# Recognition of a HigA2-like protein by a helical minibinder

Target, a HigA2-like helix-turn-helix domain-containing protein: MIIEESTGNVYDDIHSNDADEMLIKAQLAAKIGDVIKRRRLTQVKVAELTGLPQPKVSAMLKGQFRGISESKMLECLAKLGRDVRIVVGPARPRSTPGHVALEING

Starting minibinder, 76 residues: SPAEDARQTRIALLTMLIKLSKEIIKQHKGFIKRLIKAGGSKADKKEVKYLKYLIKRVKKPIKIYTIELNEAIAAQ

In silico complex, binder last:
């Protein structure tokens, strides 16, 4: 099945210069929200666990995360009890630029 | 279970992507309204046409995300 036009990244579809970064942040925000929901945490408790001020937690979960770094969002996941592992893949043929993507497994 | 965890993660992601995509459309419609109010120079009219094109492009991933979300919800 060919799904190239629809697979994925709405930010790429609107020609955003930061499309890969925005998709990664969307994935991280969605997973943070999922963990919060599964643990039944209040946003106050999340702020305590992560060190992120409650207004920023709220904004992030509403999709207003452009101003929050990926490293801060990864740190949030770690403080919420999720392991994060970064793996660099093998070299691409002919030294073409690589692709940066996030894979969430759990 | 690991399979249920993956399903819930996918539901959360697709829900976020649909929400963000709809917000993009809302923002672009707002830009169009402001450009039309500002008086319709040739450059502004070209920008309005481009923004309308982008809104059309966003509707496609919304449809796909919605199909995938419905499938993920139903797979329980």
């Amino acid at each position: 099945m060919i799904i190239e036009e629809s697979t994925g990244n709405v930010y790429d579809d609107i020609h955003s210069n930061d499309a890969d970064e925005m998709l990664i942040k969307a994935q991280l925000a969605a997973k943070i929200g999922d963990v919060i929901k599964r643990r039944r945490l209040t946003q106050v408790k999340v702020a305590e666990l992560t060190g992120l001020p409650q207004p920023k937690v709220s904004a992030m979960l509403k999709g207003q995360f452009r101003g929050i770094s990926e490293s801060k969002m990864l740190e949030c996941l770690a403080k919420l009890g999720r392991d994060v592992r970064i793996v660099v893949g093998p070299a691409r043929p002919r030294s073409t630029p690589g692709h940066v993507a996030l894979e969430i497994n759990g | 279970s690991p399979a249920e965890d993956a399903r819930q993660t996918r539901i959360a992601l697709l829900t976020m992507l649909i929400k963000l995509s709809k917000e993009i459309i809302k923002q672009h419609k707002g830009f169009i309204k402001r450009l039309i109010k500002a008086g319709g120079s040739k450059a502004d009219k070209k920008e309005v046409k481009y923004l309308k094109y982008l809104i059309k492009r966003v509707k496609k991933p919304i449809k796909i995300y919605t199909i995938e979300l419905n499938e993920a919800i139903a797979a329980q």

The binder met the target with two helices. The first ran from the target's Arg38 and Lys31, past Ala29 and Ala30, to Lys62, Gly63 and Phe65. The second lay along the target's N-terminal segment, from Gly8 to His15, where Val10 and Ile14 received side chains from both helices.

All structures and effects described here were computed, by comparing predicted interfaces, and none was measured. Every mutation was made in the binder, and each variant was compared with the parent sequence, the best design up to that point.

## Leu20Val

Leu20, in the first helix, rested against the target's Gly63 and Phe65. Replacing it with valine increased predicted affinity. Val20 kept both contacts and added the target's Tyr11. Elsewhere, the binder's Met16 reached Phe65 and its Glu23 hydrogen-bonded to Gln64, although its Arg57 lost a salt bridge to Asp13. The shorter side chain probably let the helix settle more snugly against this aromatic patch. The variant became the parent sequence.

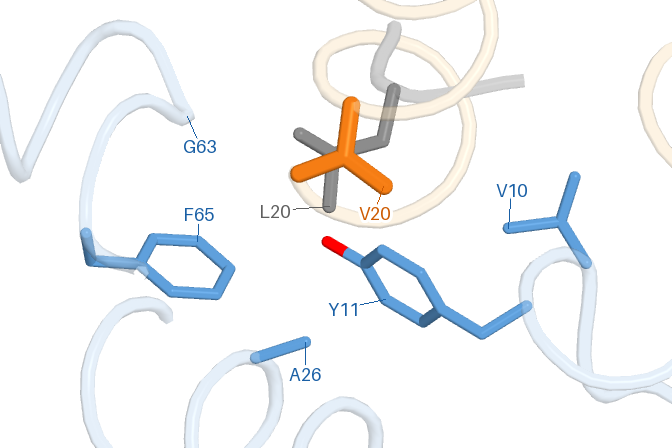
Leu20Val, with the old side chain in gray, the new one in orange, and target residues including Tyr11, Gly63 and Phe65 in blue. Each close-up shows one of several predicted models, with close polar atoms joined by dashes; the description keeps to bonds found in a majority of the models.

## Ala12Phe

Ala12 of the first helix lay against the target's Ala30 and Asp34. With phenylalanine here, the variant ranked far lower and was discarded. The ring also touched the target's Gly33, but the binder shifted: its Met16 lost Ala26 and Ala30, and its Lys19 lost a hydrogen bond to the Leu61 backbone. The helices apparently approached too closely here to accommodate a ring.

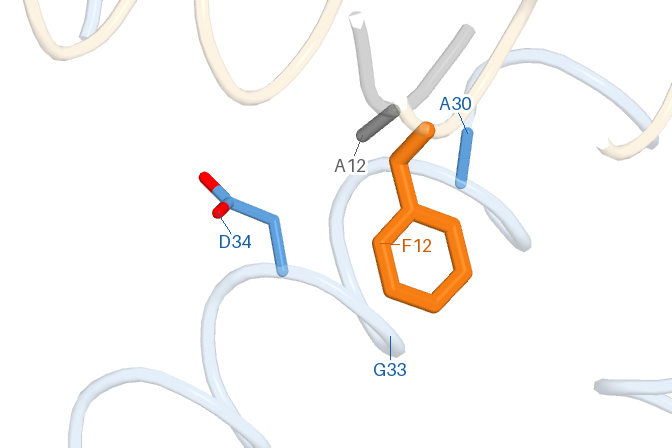
Ala12Phe beside the target's Ala30, Gly33 and Asp34.

## Val58Trp

In the second helix, Val58 packed against the target's Val10. Tryptophan at this position was predicted to destabilize the complex severely, and was not kept. No reliable binding arrangement emerged, so its contacts could not be assigned. An indole was probably too large for a space suited to two valines.

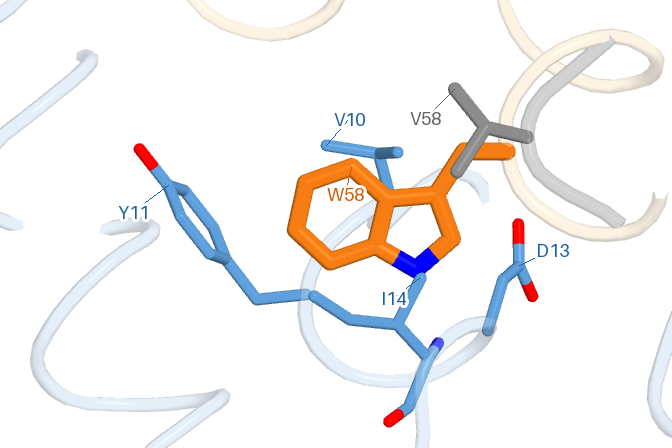
Val58Trp, superimposed on the parent's pose, with the target's Val10, Tyr11, Asp13 and Ile14.

## Glu23Asp

Glu23, in the first helix, lay against the target's Gln64 and hydrogen-bonded to it. Shortening it to aspartate left predicted affinity essentially unchanged, and the parent sequence stood. Asp23 gave up Gln64 and only grazed the target's Lys62, while the binder's Arg57 regained its salt bridge to Asp13. Either the Gln64 bond was worth little, or changes elsewhere offset its loss.

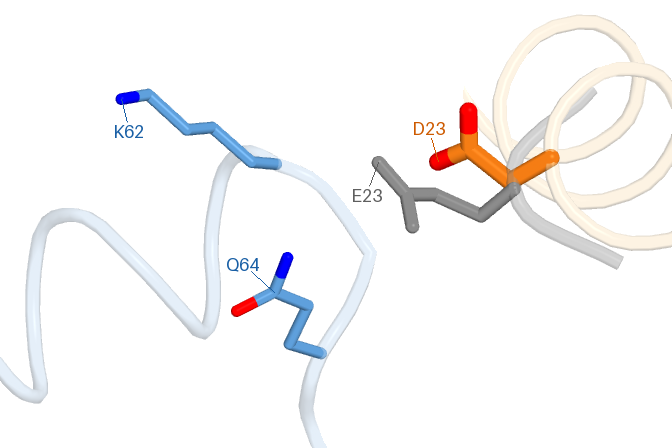
Glu23Asp near the target's Lys62 and Gln64.

## Lys19Val and Glu23Asn

Two first-helix residues changed together: Lys19, which touched the target's Lys62 and hydrogen-bonded to the Leu61 backbone, and Glu23, the partner of the target's Gln64. The pair was predicted to stabilize the complex and was carried forward.

Val19 kept only the Lys62 contact, and Asn23 hydrogen-bonded to that residue's backbone. Valine may have removed repulsion between two lysines, while an amide, unlike a carboxylate, can donate a hydrogen bond to a backbone carbonyl. Neither mutation was tested alone, so the gain could not be apportioned.

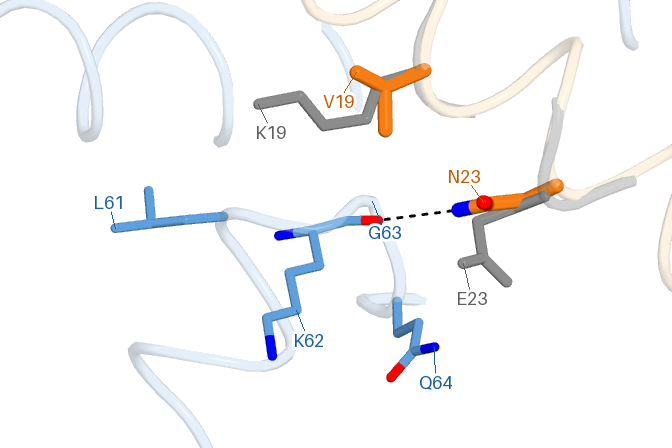
Lys19Val and Glu23Asn along the target's Leu61, Lys62, Gly63 and Gln64.

## Glu68Gln

Glu68, late in the second helix, had no persistent partner on the target. The glutamine variant ranked level with the parent sequence and was not adopted. Gln68 merely brushed the target's Ser6, suggesting that charge mattered little at this edge.

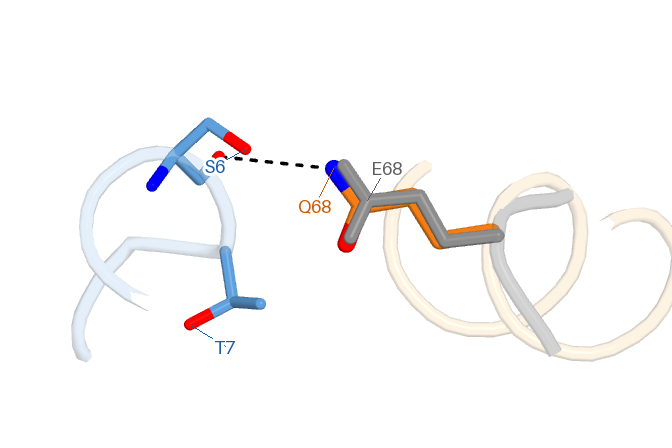
Glu68Gln near the target's Ser6 and Thr7.

## Thr9Ser

Thr9, early in the first helix, hydrogen-bonded to the target's Lys31 and touched Ile104. Serine made no appreciable difference to predicted affinity, so threonine stayed. Ser9 preserved the hydrogen bond but lost Ile104, implying that threonine's methyl group contributed little.

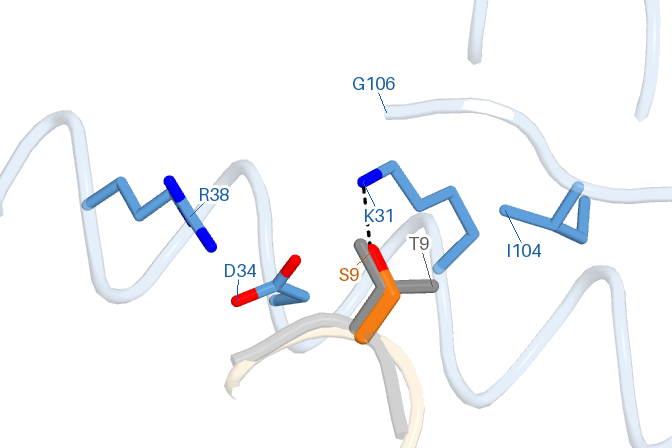
Thr9Ser with the target's Lys31, Arg38 and Ile104.

## Thr9Ser and Gln27Glu

Thr9Ser, at the contact with the target's Lys31 and Ile104, was combined with a mutation of the binder's Gln27, a first-helix residue without a stable partner. The ranking held steady, and neither was retained. Ser9 again bonded only to Lys31, and Glu27 found no partner, which probably explained why its charge had little effect.

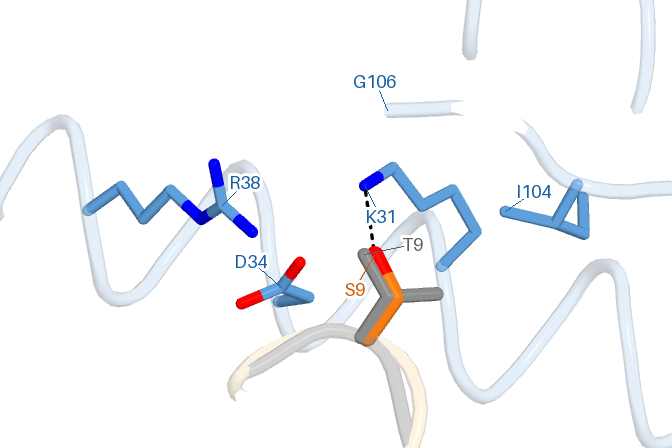
Thr9Ser in the double variant, with the target's Lys31, Asp34 and Ile104.

## Pro61Arg

Pro61, within the second helix, contacted the target's Ser6 and Val10. On mutation to arginine, predicted affinity increased. Arg61 packed against the target's Gly8 and Val10 and formed a salt bridge with Asp13, while the binder's Arg10 gained a hydrogen bond to Thr7.

Arginine seemed well matched to this surface, with a hydrocarbon stem to cover the valine and a charged tip to reach the aspartate. Removing proline may also have regularized the helix. This variant became the new parent sequence.

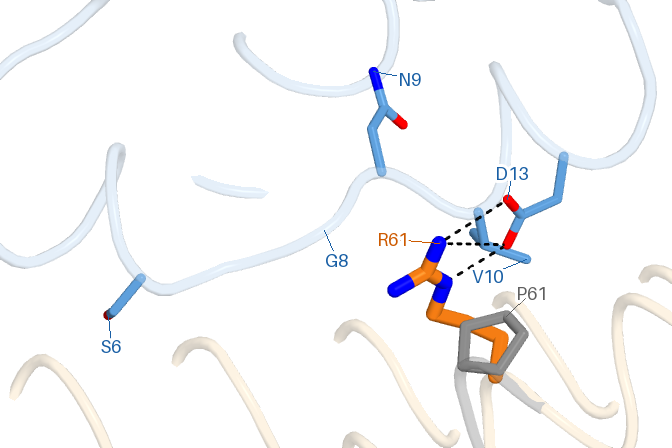
Pro61Arg with the target's Ser6, Gly8, Val10 and Asp13.

## Thr9Ser and Glu68Gln

These mutations were next combined in the Arg61 background, where Thr9 still met the target's Lys31 and Ile104, and Glu68 just grazed Thr7. Predicted stability stayed about the same, and the pair was set aside. Ser9 kept only Lys31, while Gln68 packed on the target's Thr7 and hydrogen-bonded to it and to the Ser6 backbone. Such peripheral bonds may do little more than replace bonds to water.

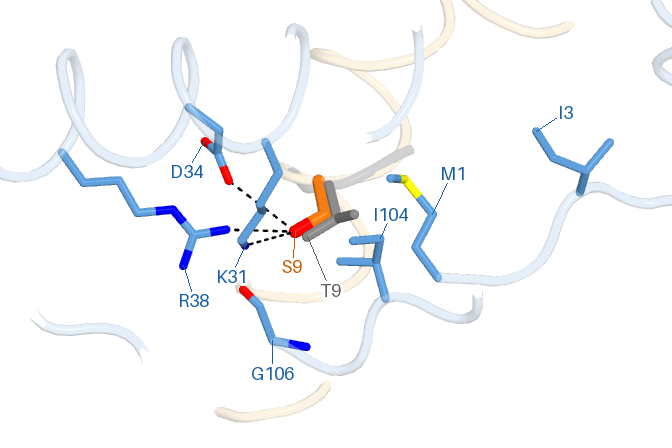
Thr9Ser in the variant carrying Glu68Gln, with the target's Lys31, Arg38 and Ile104.

## Leu54Glu

Leu54 of the second helix leaned on the target's Ile14. Glutamate neither raised nor lowered the ranking appreciably, and leucine remained. Glu54 still packed on Ile14 and added a hydrogen bond to the target's His15. The position was probably exposed enough for the stem to supply the packing while the charge stayed solvated.

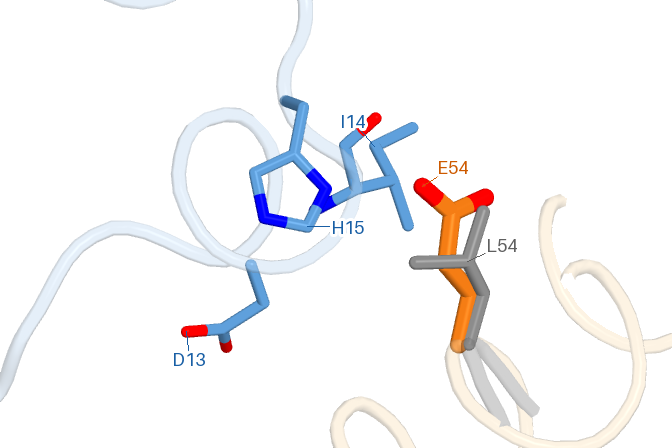
Leu54Glu beside the target's Asp13, Ile14 and His15.

## His28Tyr

His28, in the first helix, made only glancing contact with the target's Ile14. The tyrosine variant had similar predicted affinity and was not pursued. Tyr28 packed against Ile14, but the binder's Arg57 lost its salt bridge to Asp13. The two changes may have cancelled, or neither may have mattered much.

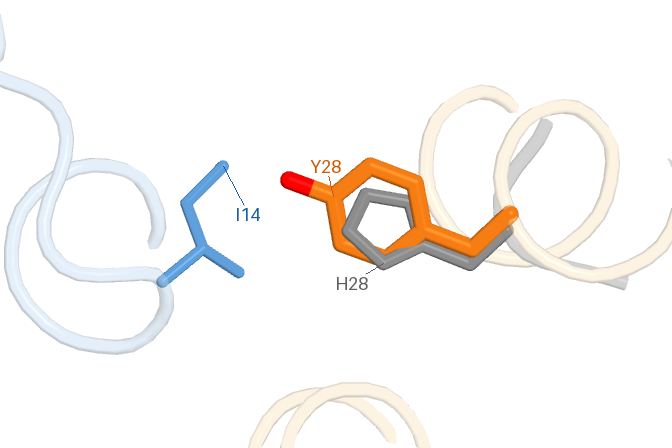
His28Tyr beside the target's Ile14.

## Leu13Met

The binder's Leu13, in the first helix, packed against the target's Gln27 and Ala30. Methionine was predicted to be about neutral, so leucine was retained. Met13 kept both contacts and reached the target's Met1, amid small gains and losses elsewhere. A flexible nonpolar chain of similar size apparently filled the space equally well.

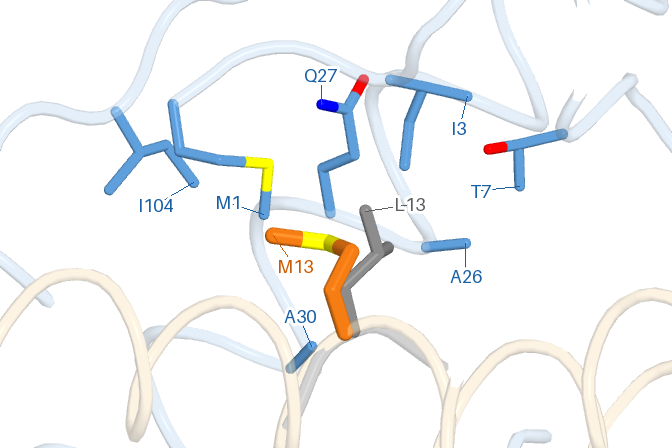
Leu13Met with the target's Met1, Gln27 and Ala30.

## Leu13Gly

The same leucine, lying on the target's Gln27 and Ala30, was then changed to glycine. Predicted affinity decreased sharply, and the variant was dropped. The binder could no longer be placed with confidence. Since methionine had been tolerated, the likely cause was the loss of nonpolar bulk, perhaps compounded by glycine's tendency to loosen helices.

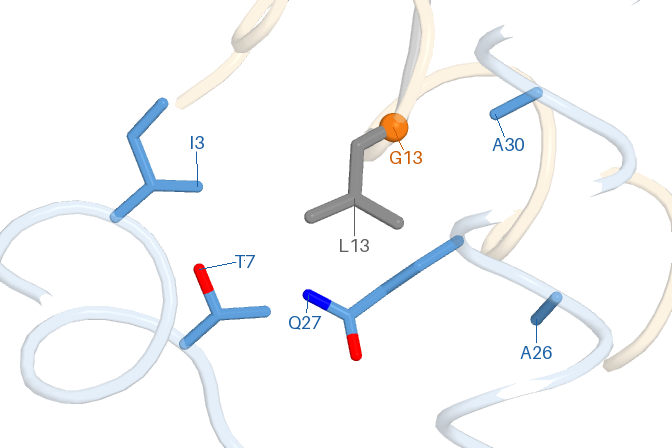
Leu13Gly, superimposed on the parent's pose, with the target's Ala26, Gln27 and Ala30.

## Arg57His

Arg57, in the second helix, engaged the target's Asp13 through packing, a salt bridge and a hydrogen bond to its backbone. With histidine the ranking hardly moved, and the parent sequence was kept. His57 scarcely reached Asp13, so those interactions appeared dispensable, possibly because the binder's Arg61 could pair with the same aspartate.

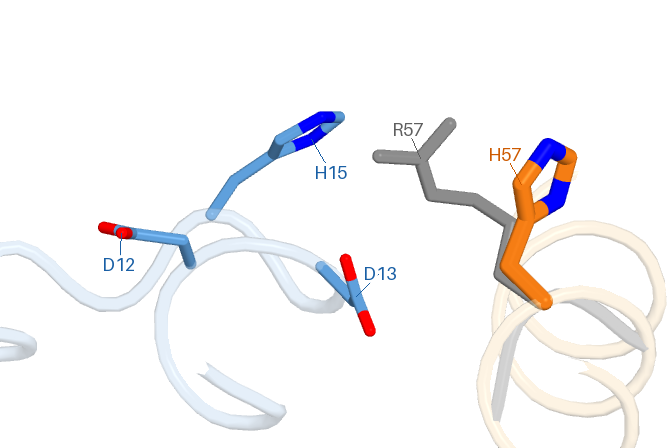
Arg57His near the target's Asp12, Asp13 and His15.

## Thr9Ser in the Arg61 background

Thr9, still in contact with the target's Lys31 and Ile104, was changed to serine alone. Predicted affinity was again unaffected, and threonine remained. As before, the Lys31 hydrogen bond survived and the Ile104 contact did not, consistent with a minor role for the methyl group.

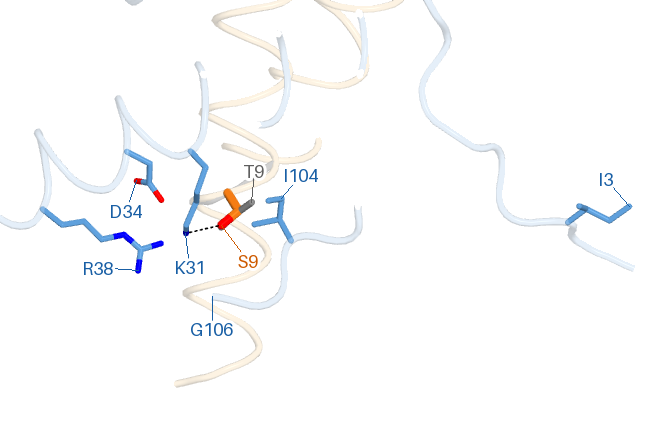
Thr9Ser with the target's Ile3, Lys31 and Ile104.

## Arg10Lys

The binder's Arg10, in the first helix, hydrogen-bonded to the target's Thr7. The lysine variant ranked alongside the parent sequence and did not replace it. Lys10 exchanged that bond for packing against the target's Met1, and the binder's Leu13 picked up Met1 and Ile3. The target's N-terminus seemed to offer alternative contacts of similar value.

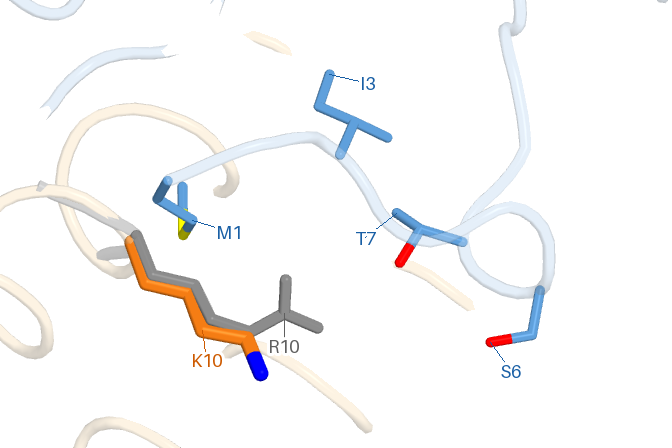
Arg10Lys with the target's Met1, Ile3, Ser6 and Thr7.

## Asp5Glu and Leu54Lys

Asp5, near the start of the first helix, held the target's Arg38 through a salt bridge and a backbone hydrogen bond, while Leu54 lay on the target's Ile14. Mutating both left the predicted stability of the complex much as it was, and neither change was kept.

Glu5 formed salt bridges with the target's Lys31, Arg38 and Arg82 and packed against Arg38 and Gly106. Lys54 still touched Ile14. The extra ion pairs may have been too exposed to add much, although opposing effects of the two mutations could not be excluded.

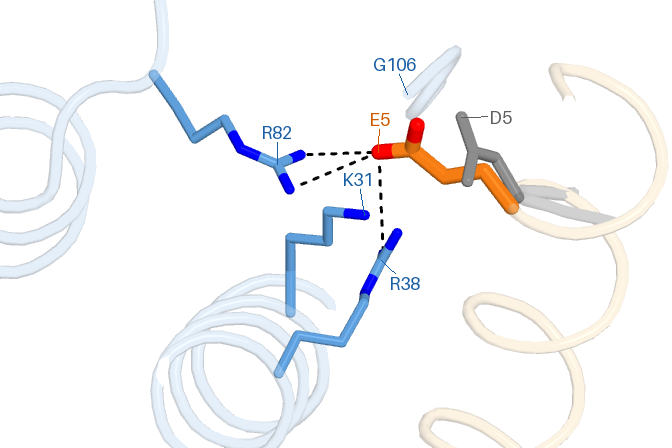
Asp5Glu with the target's Lys31, Arg38, Arg82 and Gly106.

## Met16Trp and Leu54Glu

Met16, in the middle of the first helix, nestled among the target's Ala26, Ala29, Ala30, Leu61 and Phe65, and Leu54 contacted Ile14. The double mutation was predicted to destabilize the complex greatly and was rejected. No dependable model of the bound state was obtained. Because Leu54Glu alone had been neutral in the same parent sequence, tryptophan was the likely cause, its rigid ring probably overfilling a hollow that methionine could bend to fit.

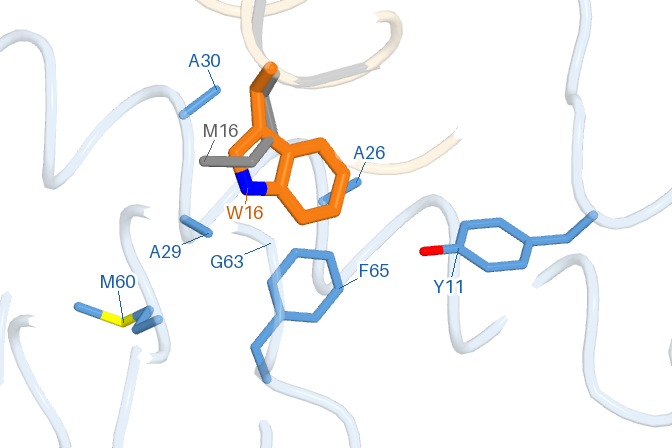
Met16Trp, superimposed on the parent's pose, with the target's Ala26, Ala29, Ala30 and Phe65.

## The resulting design

The best design carried Lys19Val, Leu20Val, Glu23Asn and Pro61Arg. It ranked far higher than the starting design, and its interface was predicted with confidence.

Its sequence: SPAEDARQTRIALLTMLIVVSKNIIKQHKGFIKRLIKAGGSKADKKEVKYLKYLIKRVKKRIKIYTIELNEAIAAQ

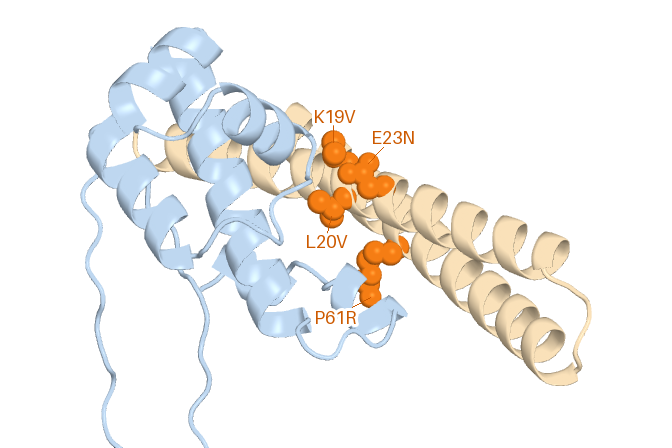
The whole final complex, with the target in pale blue, the binder in pale orange, and side chains that differ from the start as orange spheres.

## What the target asks of a binder

The predictions favored a closely fitted nonpolar core. On the binder's first helix, this meant a small residue at 12, leucine or methionine at 13, and methionine at 16, together covering the target's surface around Ala30. Valine was preferred to leucine at 20, against the target's Tyr11 and Phe65. The binder's Ile24, never varied, and Val58 covered the target's Val10.

Around this core, the predictions favored valine at 19 together with asparagine at 23, facing the target's Lys62, and arginine at 61, spanning the target's Val10 and Asp13. Binder positions 5, 9, 10, 27, 28, 54, 57 and 68 tolerated the substitutions tried, and extra hydrogen bonds or salt bridges there brought no clear gain in predicted affinity.

The changes to avoid, according to the predictions, were those that crowded or emptied the core: large aromatic rings at 12, 58 and probably 16, and glycine at 13.